Side-chain swaps in an antibody Fv against a phosphopantetheinyl transferase

The target was a phosphopantetheine--protein transferase domain protein from Erysipelotrichaceae.

Target sequence: MIGTDIFKINRISLKESLASSILTGDEWEEYRCLRNDEQKKVYLATHFCAKEAIFKATQDQQYLSYEILHKENGSPYVKNHPEIEISISHDGEYVVSFVYIQEK

Starting Fv, with heavy (HC) and light (LC) chains each numbered sequentially: VH: QVQLVQSGAEVKKPGASVKVSCKGSGYTFTDYQIHWVRQAPGQRLEWIGEIDPKNGDAKYNQKFKGRVTLTVDISASTAYMELSSLRSEDTAVYYCARFPVPPQVSIWGQGTLVTVSS VL: DVVMTQSPLSLPVTPGEPASISCRSSQSSLHRDYLNIVNWYLQKPGQSPQLLIYGNSARFSGVPDRFSGSGSGTDFTLKISRVEAEDVGVYYCMQIDFVPDTFGQGTKVEIK

All structures and outcomes here were computed, and none was checked by experiment.

Trial 1. When LC A58→F was introduced, the predicted complex was weaker. This CDR-L2 alanine had only grazed target L64. The variant could not be placed reliably on the target, so no contacts explained the loss.

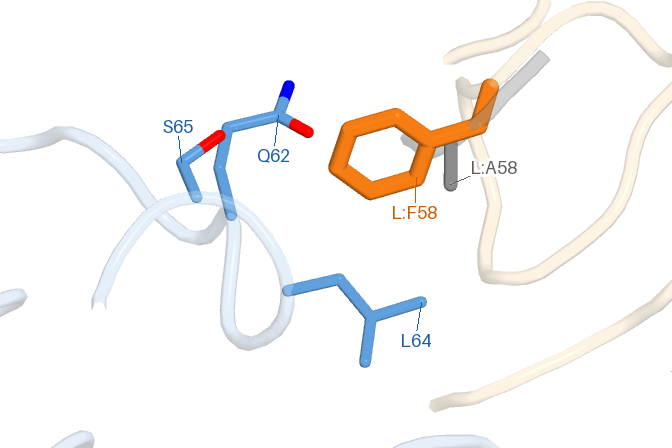
LC A58→F near target Q62, L64 and S65, with the old side chain gray, the new one orange and target residues blue. In every panel, a dashed line is a polar contact in that particular model; a bond that most other predictions lack is treated as absent in the text.

Trial 2. For HC Q33→W, predicted binding held about level. In CDR-H1, tryptophan kept glutamine's contact and backbone hydrogen bond with target E16. HC H35 gained a hydrogen bond to that glutamate, but CDR-L1 lost some packing. The start remained the running best.

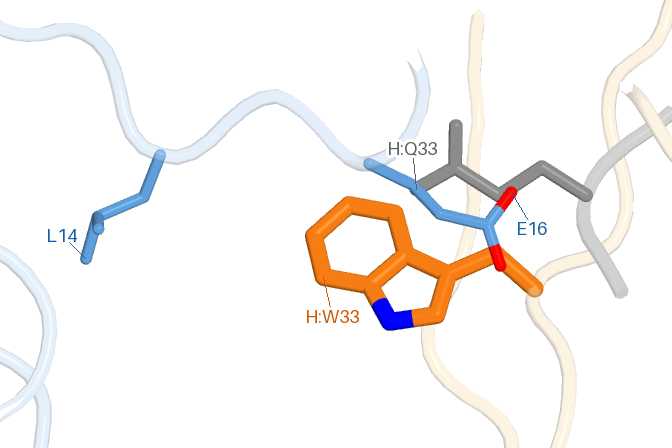
HC Q33→W with target L14 and E16.

Trial 3. What LC S57→F + LC D101→Q did was reduce predicted binding. The serine had hydrogen-bonded to the backbone of target Q61, and the aspartate had formed a salt bridge with target K15. Losing either could have hurt, but the variant gave no trustworthy pose.

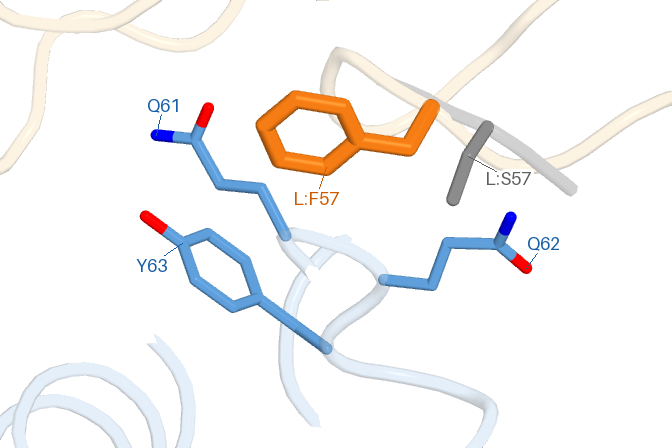
LC S57→F with target Q61, Q62 and Y63.

Trial 4. With HC Q33→W + LC P100→T, the modelled complex was far tighter, and this became the running best. Where glutamine had met only target E16, tryptophan lay along L14, K15 and E16, and HC H35 and HC E50 joined in on that stretch. The threonine brushed target K15, whereas proline had made no lasting contact. Since tryptophan alone had been neutral, removing the proline perhaps let CDR-L3 settle differently, though threonine was never tested alone.

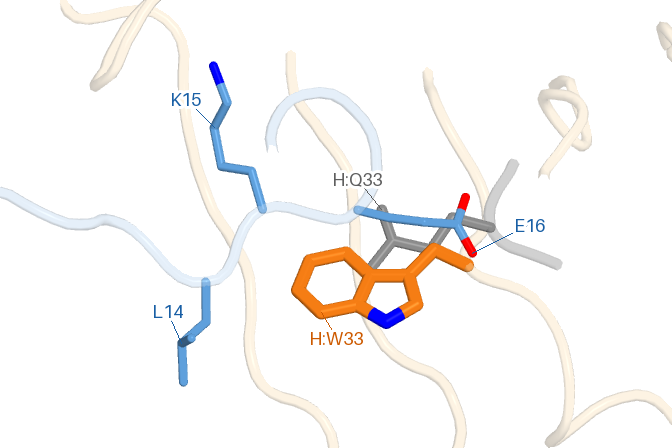
HC Q33→W with target L14, K15 and E16.

Trial 5. For HC V101→A, computed binding stayed about the same, and the swap was not kept. The CDR-H3 valine had touched target E16, S20 and W28, while alanine reached only W28. The extra bulk apparently added little.

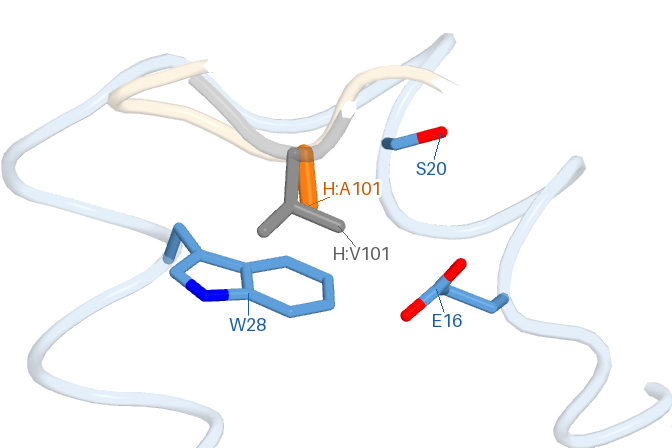
HC V101→A with target E16, S20 and W28.

Trial 6. What LC A58→F did on this background was boost predicted binding, and it was carried forward. The ring rested against target L64, which alanine had hardly reached, and CDR-H3 gained contacts with target S20, G25 and W28, although CDR-L2 lost hydrogen bonds. Covering a leucine plausibly helped, but given trial 1, the benefit seemed to depend on the swaps already made.

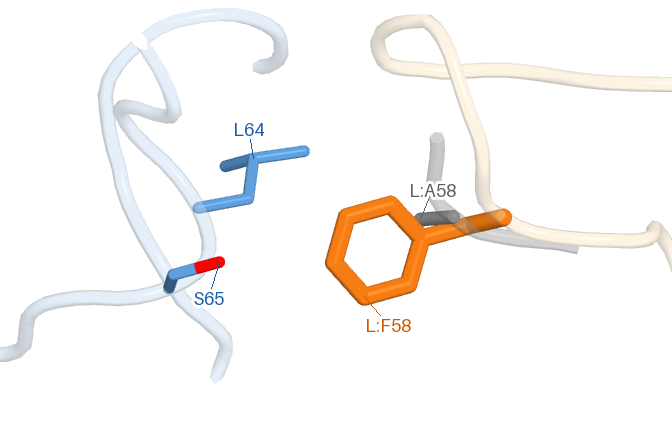
LC A58→F with target L64 and S65.

Trial 7. When HC P100→V + LC V99→D went in, predicted affinity was essentially unchanged, so the running best stood. HC position 100 lost its backbone hydrogen bond to target S20, while LC S57 gained a hydrogen bond to target Q62. The aspartate, like valine, only skimmed target K15 and formed no salt bridge.

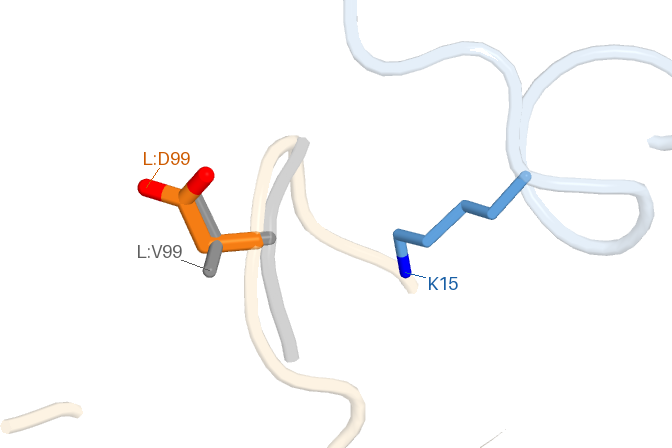
LC V99→D with target K15.

Trial 8. For HC F99→K, predicted binding worsened sharply. Both side chains made only glancing contact with target E16 and S17, but HC W33, E50 and P100 all lost hydrogen bonds, and HC E50 sat close to the like-charged target E16. The phenylalanine probably supported its neighbours from within the antibody.

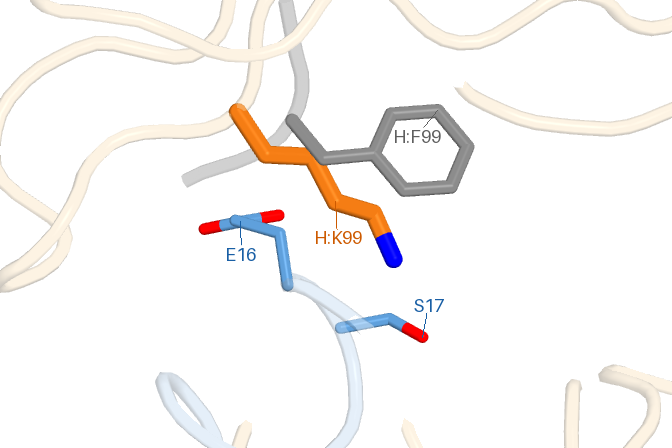
HC F99→K with target E16 and S17.

Trial 9. What LC D33→K + LC I37→P did was improve computed binding, giving a new running best. Despite a salt bridge to target K56, the aspartate had sat near the acidic target D5 and E52. Lysine shed that repulsion and leaned on target F48. Proline kept isoleucine's contacts with target S21 and Y63, and LC Y34 newly engaged target E52, F55 and K56. Charge relief, a reshaped CDR-L1 or both could have been responsible.

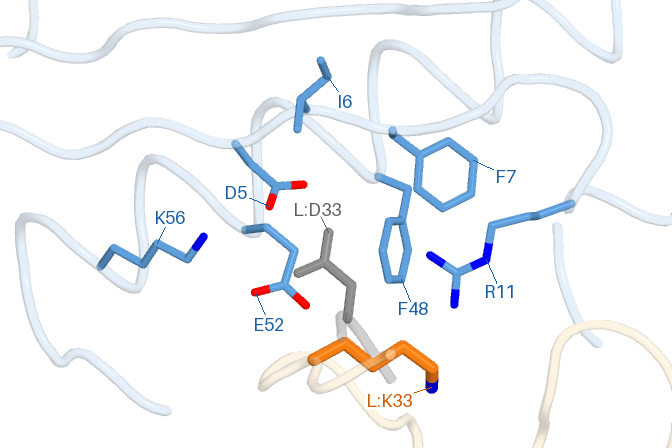
LC D33→K with target D5, I6, F7, R11, F48, E52 and K56.

Trial 10. When LC F98→K + LC V99→A were introduced, the modelled complex was far weaker. The phenylalanine had nestled among target F7, R11, I12, L18 and F48, whereas lysine managed only a backbone hydrogen bond to target S13. LC position 99 stayed marginal beside target K15, so vacating that largely hydrophobic patch was the likelier cause, though the swaps were not separated.

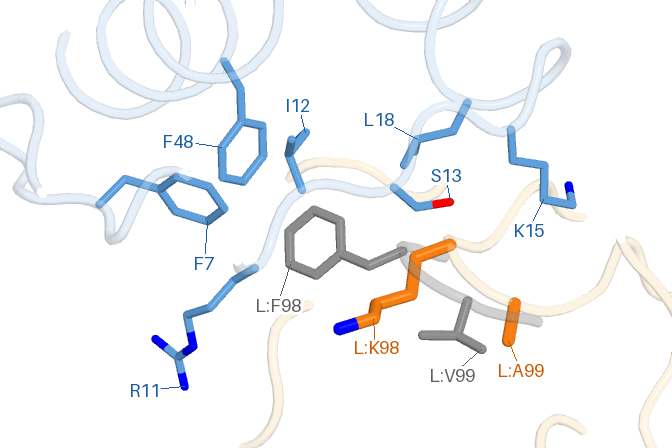
LC F98→K + LC V99→A with target F7, R11, I12, S13, K15, L18 and F48.

Trial 11. For HC V101→G + LC F58→Q, predicted binding fell steeply. Glycine all but lost valine's hold on target E16, S20 and W28. Glutamine still met target L64 but no longer Q62, and LC Y34 shifted toward target F7, R11 and F48. Alanine had been tolerated at HC position 101, so glycine's flexibility or the missing ring may have mattered more than valine's bulk.

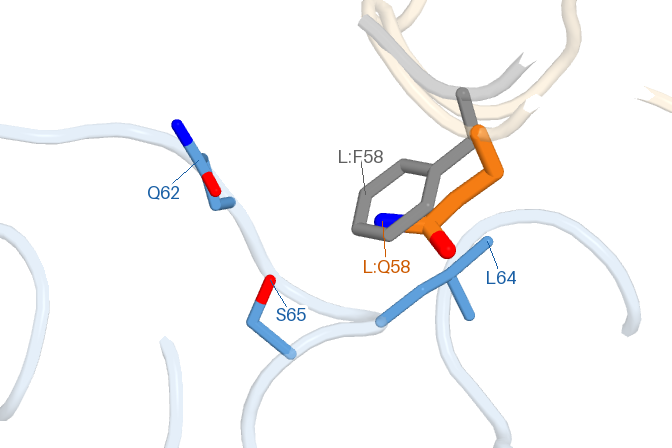
LC F58→Q with target Q62, L64 and S65.

Trial 12. What LC K33→D + LC V99→D did was lower predicted affinity. LC position 33 left target F48 and scarcely reached F55, while LC Y34 lost its backbone hydrogen bond to target E52. LC position 99 remained at the fringe of target K15, and aspartate there had been part of a neutral pair in trial 7. That pointed to position 33 without proving it.

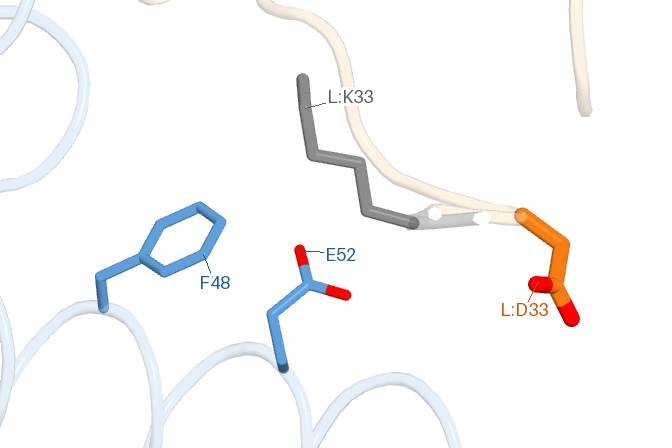
LC K33→D with target F48 and E52.

Trial 13. With LC L35→Y + LC Y54→K, the computed complex was weaker. Leucine had fitted among target F48, K51, E52 and Y63. Of these, tyrosine kept only Y63, perhaps being too large for the space, and it hydrogen-bonded to the backbone of target S21. The framework lysine preserved contact with target L64 and bonded to the backbone of S20, but the new polar contacts evidently did not compensate.

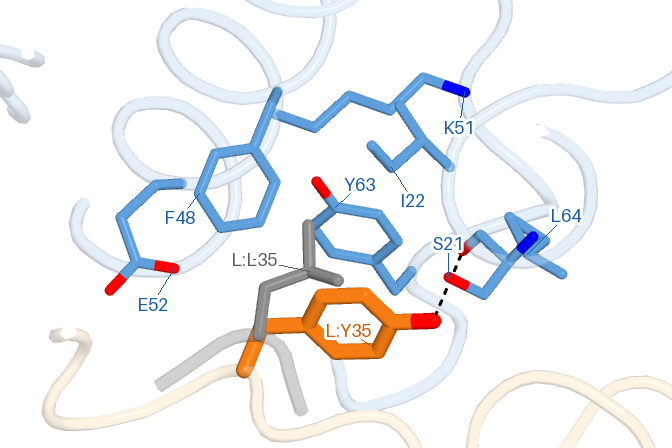
LC L35→Y with target S21, I22, F48, K51, E52, Y63 and L64.

Trial 14. For LC S57→E + LC D101→S, predicted binding was far worse. Glutamate made fuller contact with target Q62 than serine had. At LC position 101, however, a salt bridge to target K15 and a hydrogen bond to S17 gave way to just a hydrogen bond with K15. As in trial 3, the lost charge pair was a reasonable suspect, but it was not isolated.

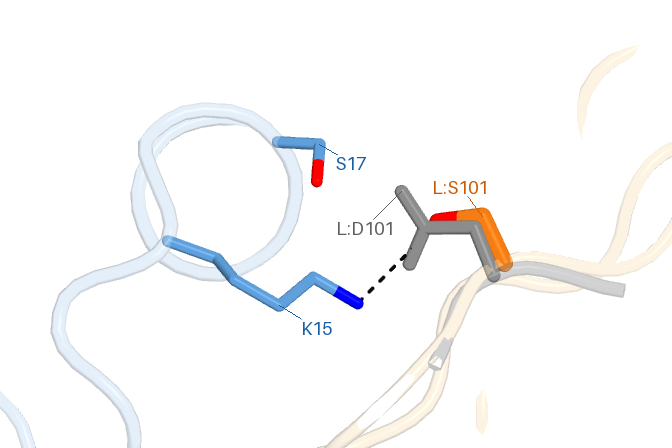
LC D101→S with target K15 and S17.

Trial 15. What LC I96→T did, basically, was reduce modelled binding. Isoleucine had lain against target S17, L18 and S21 on a helix. Threonine hydrogen-bonded to target K15 and S17 but let go of L18 and S21, suggesting that nonpolar coverage was worth more here than extra hydrogen bonds.

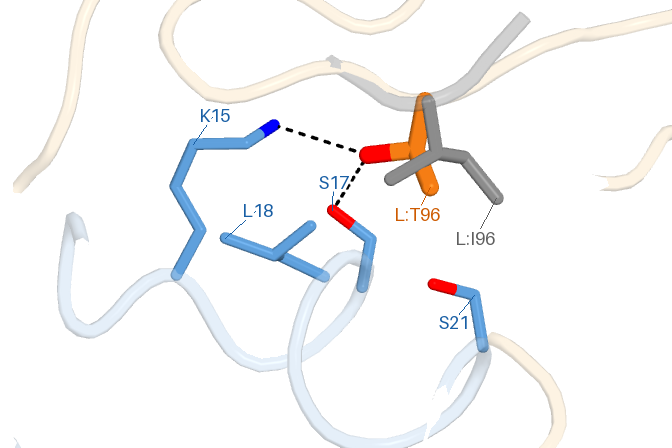
LC I96→T with target K15, S17, L18 and S21.

Trial 16. When LC G55→D was introduced, the predicted complex was much weaker. Glycine had sat just within reach of target Y63 and L64. Aspartate pressed against that leucine and bonded to its backbone, but LC K33 and Y34 lost contacts with target F48, E52 and K56. Making room for a side chain may have displaced CDR-L1.

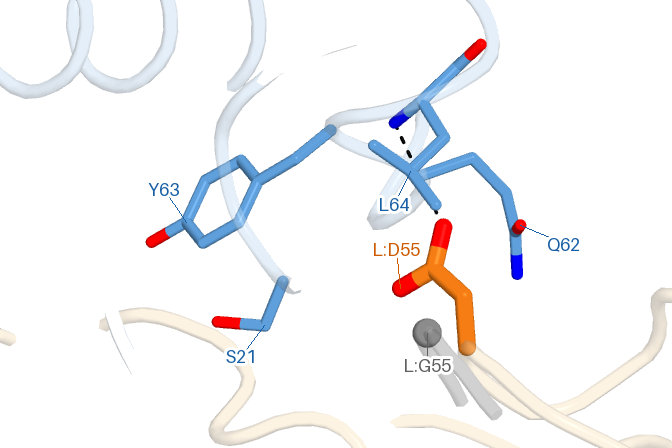
LC G55→D with target S21, Q62, Y63 and L64.

Trial 17. For LC Y34→K + LC F98→V, computed binding dropped heavily. Lysine gave up tyrosine's packing against target E52, F55 and K56 and its backbone hydrogen bond, merely brushing E52 and Y63. Valine hardly reached target L18 in the patch phenylalanine had filled. Both rings went together, so their shares of the loss were unknown.

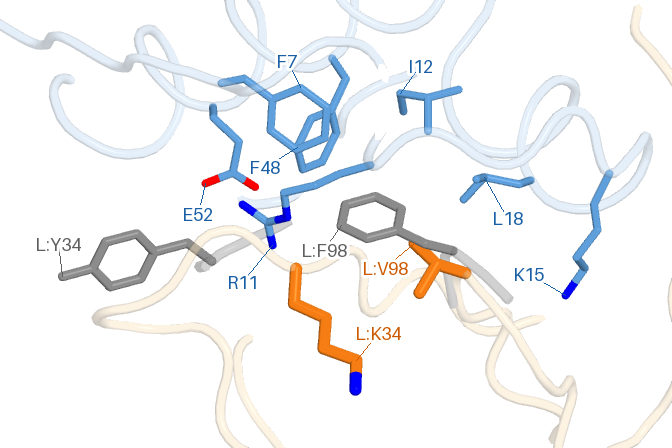
LC Y34→K + LC F98→V with target F7, R11, I12, K15, L18, F48 and E52.

The best design overall came from trial 9 and was predicted to bind far better than the start. It carried HC Q33→W + LC D33→K + LC I37→P + LC A58→F + LC P100→T, and its interface was modelled with confidence.

Final sequence: VH: QVQLVQSGAEVKKPGASVKVSCKGSGYTFTDYWIHWVRQAPGQRLEWIGEIDPKNGDAKYNQKFKGRVTLTVDISASTAYMELSSLRSEDTAVYYCARFPVPPQVSIWGQGTLVTVSS VL: DVVMTQSPLSLPVTPGEPASISCRSSQSSLHRKYLNPVNWYLQKPGQSPQLLIYGNSFRFSGVPDRFSGSGSGTDFTLKISRVEAEDVGVYYCMQIDFVTDTFGQGTKVEIK

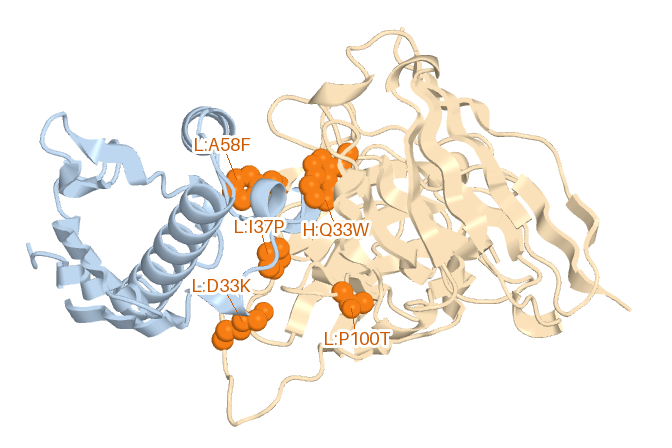
The whole final complex, with the target pale blue, the binder pale orange and side chains that differ from the start as orange spheres.

Against this target, the predictions favored broad nonpolar contact from the light chain: an aromatic LC F98 in the patch around target F7, I12 and F48, an aliphatic LC I96 against target L18, and LC Y34 and L35 along the target helix spanning F48 to K56. LC F58 over target L64 helped only once HC W33 and LC T100 were present, and LC K33 and P37 were favored as a pair.

Around target K15, E16 and S17, they favored the flat ring of HC W33 with polar partners at HC H35, HC E50 and LC D101, apparently supported by HC F99. HC positions 100 and 101 tolerated valine and alanine, respectively. They argued against lysine at HC 99, aspartate in place of LC G55 and threonine at LC 96. On the less certain evidence of paired swaps, they also disfavored an acid at LC 33, a bulkier residue at LC 35, and loss of the ring at LC 98 or the charge at LC 101.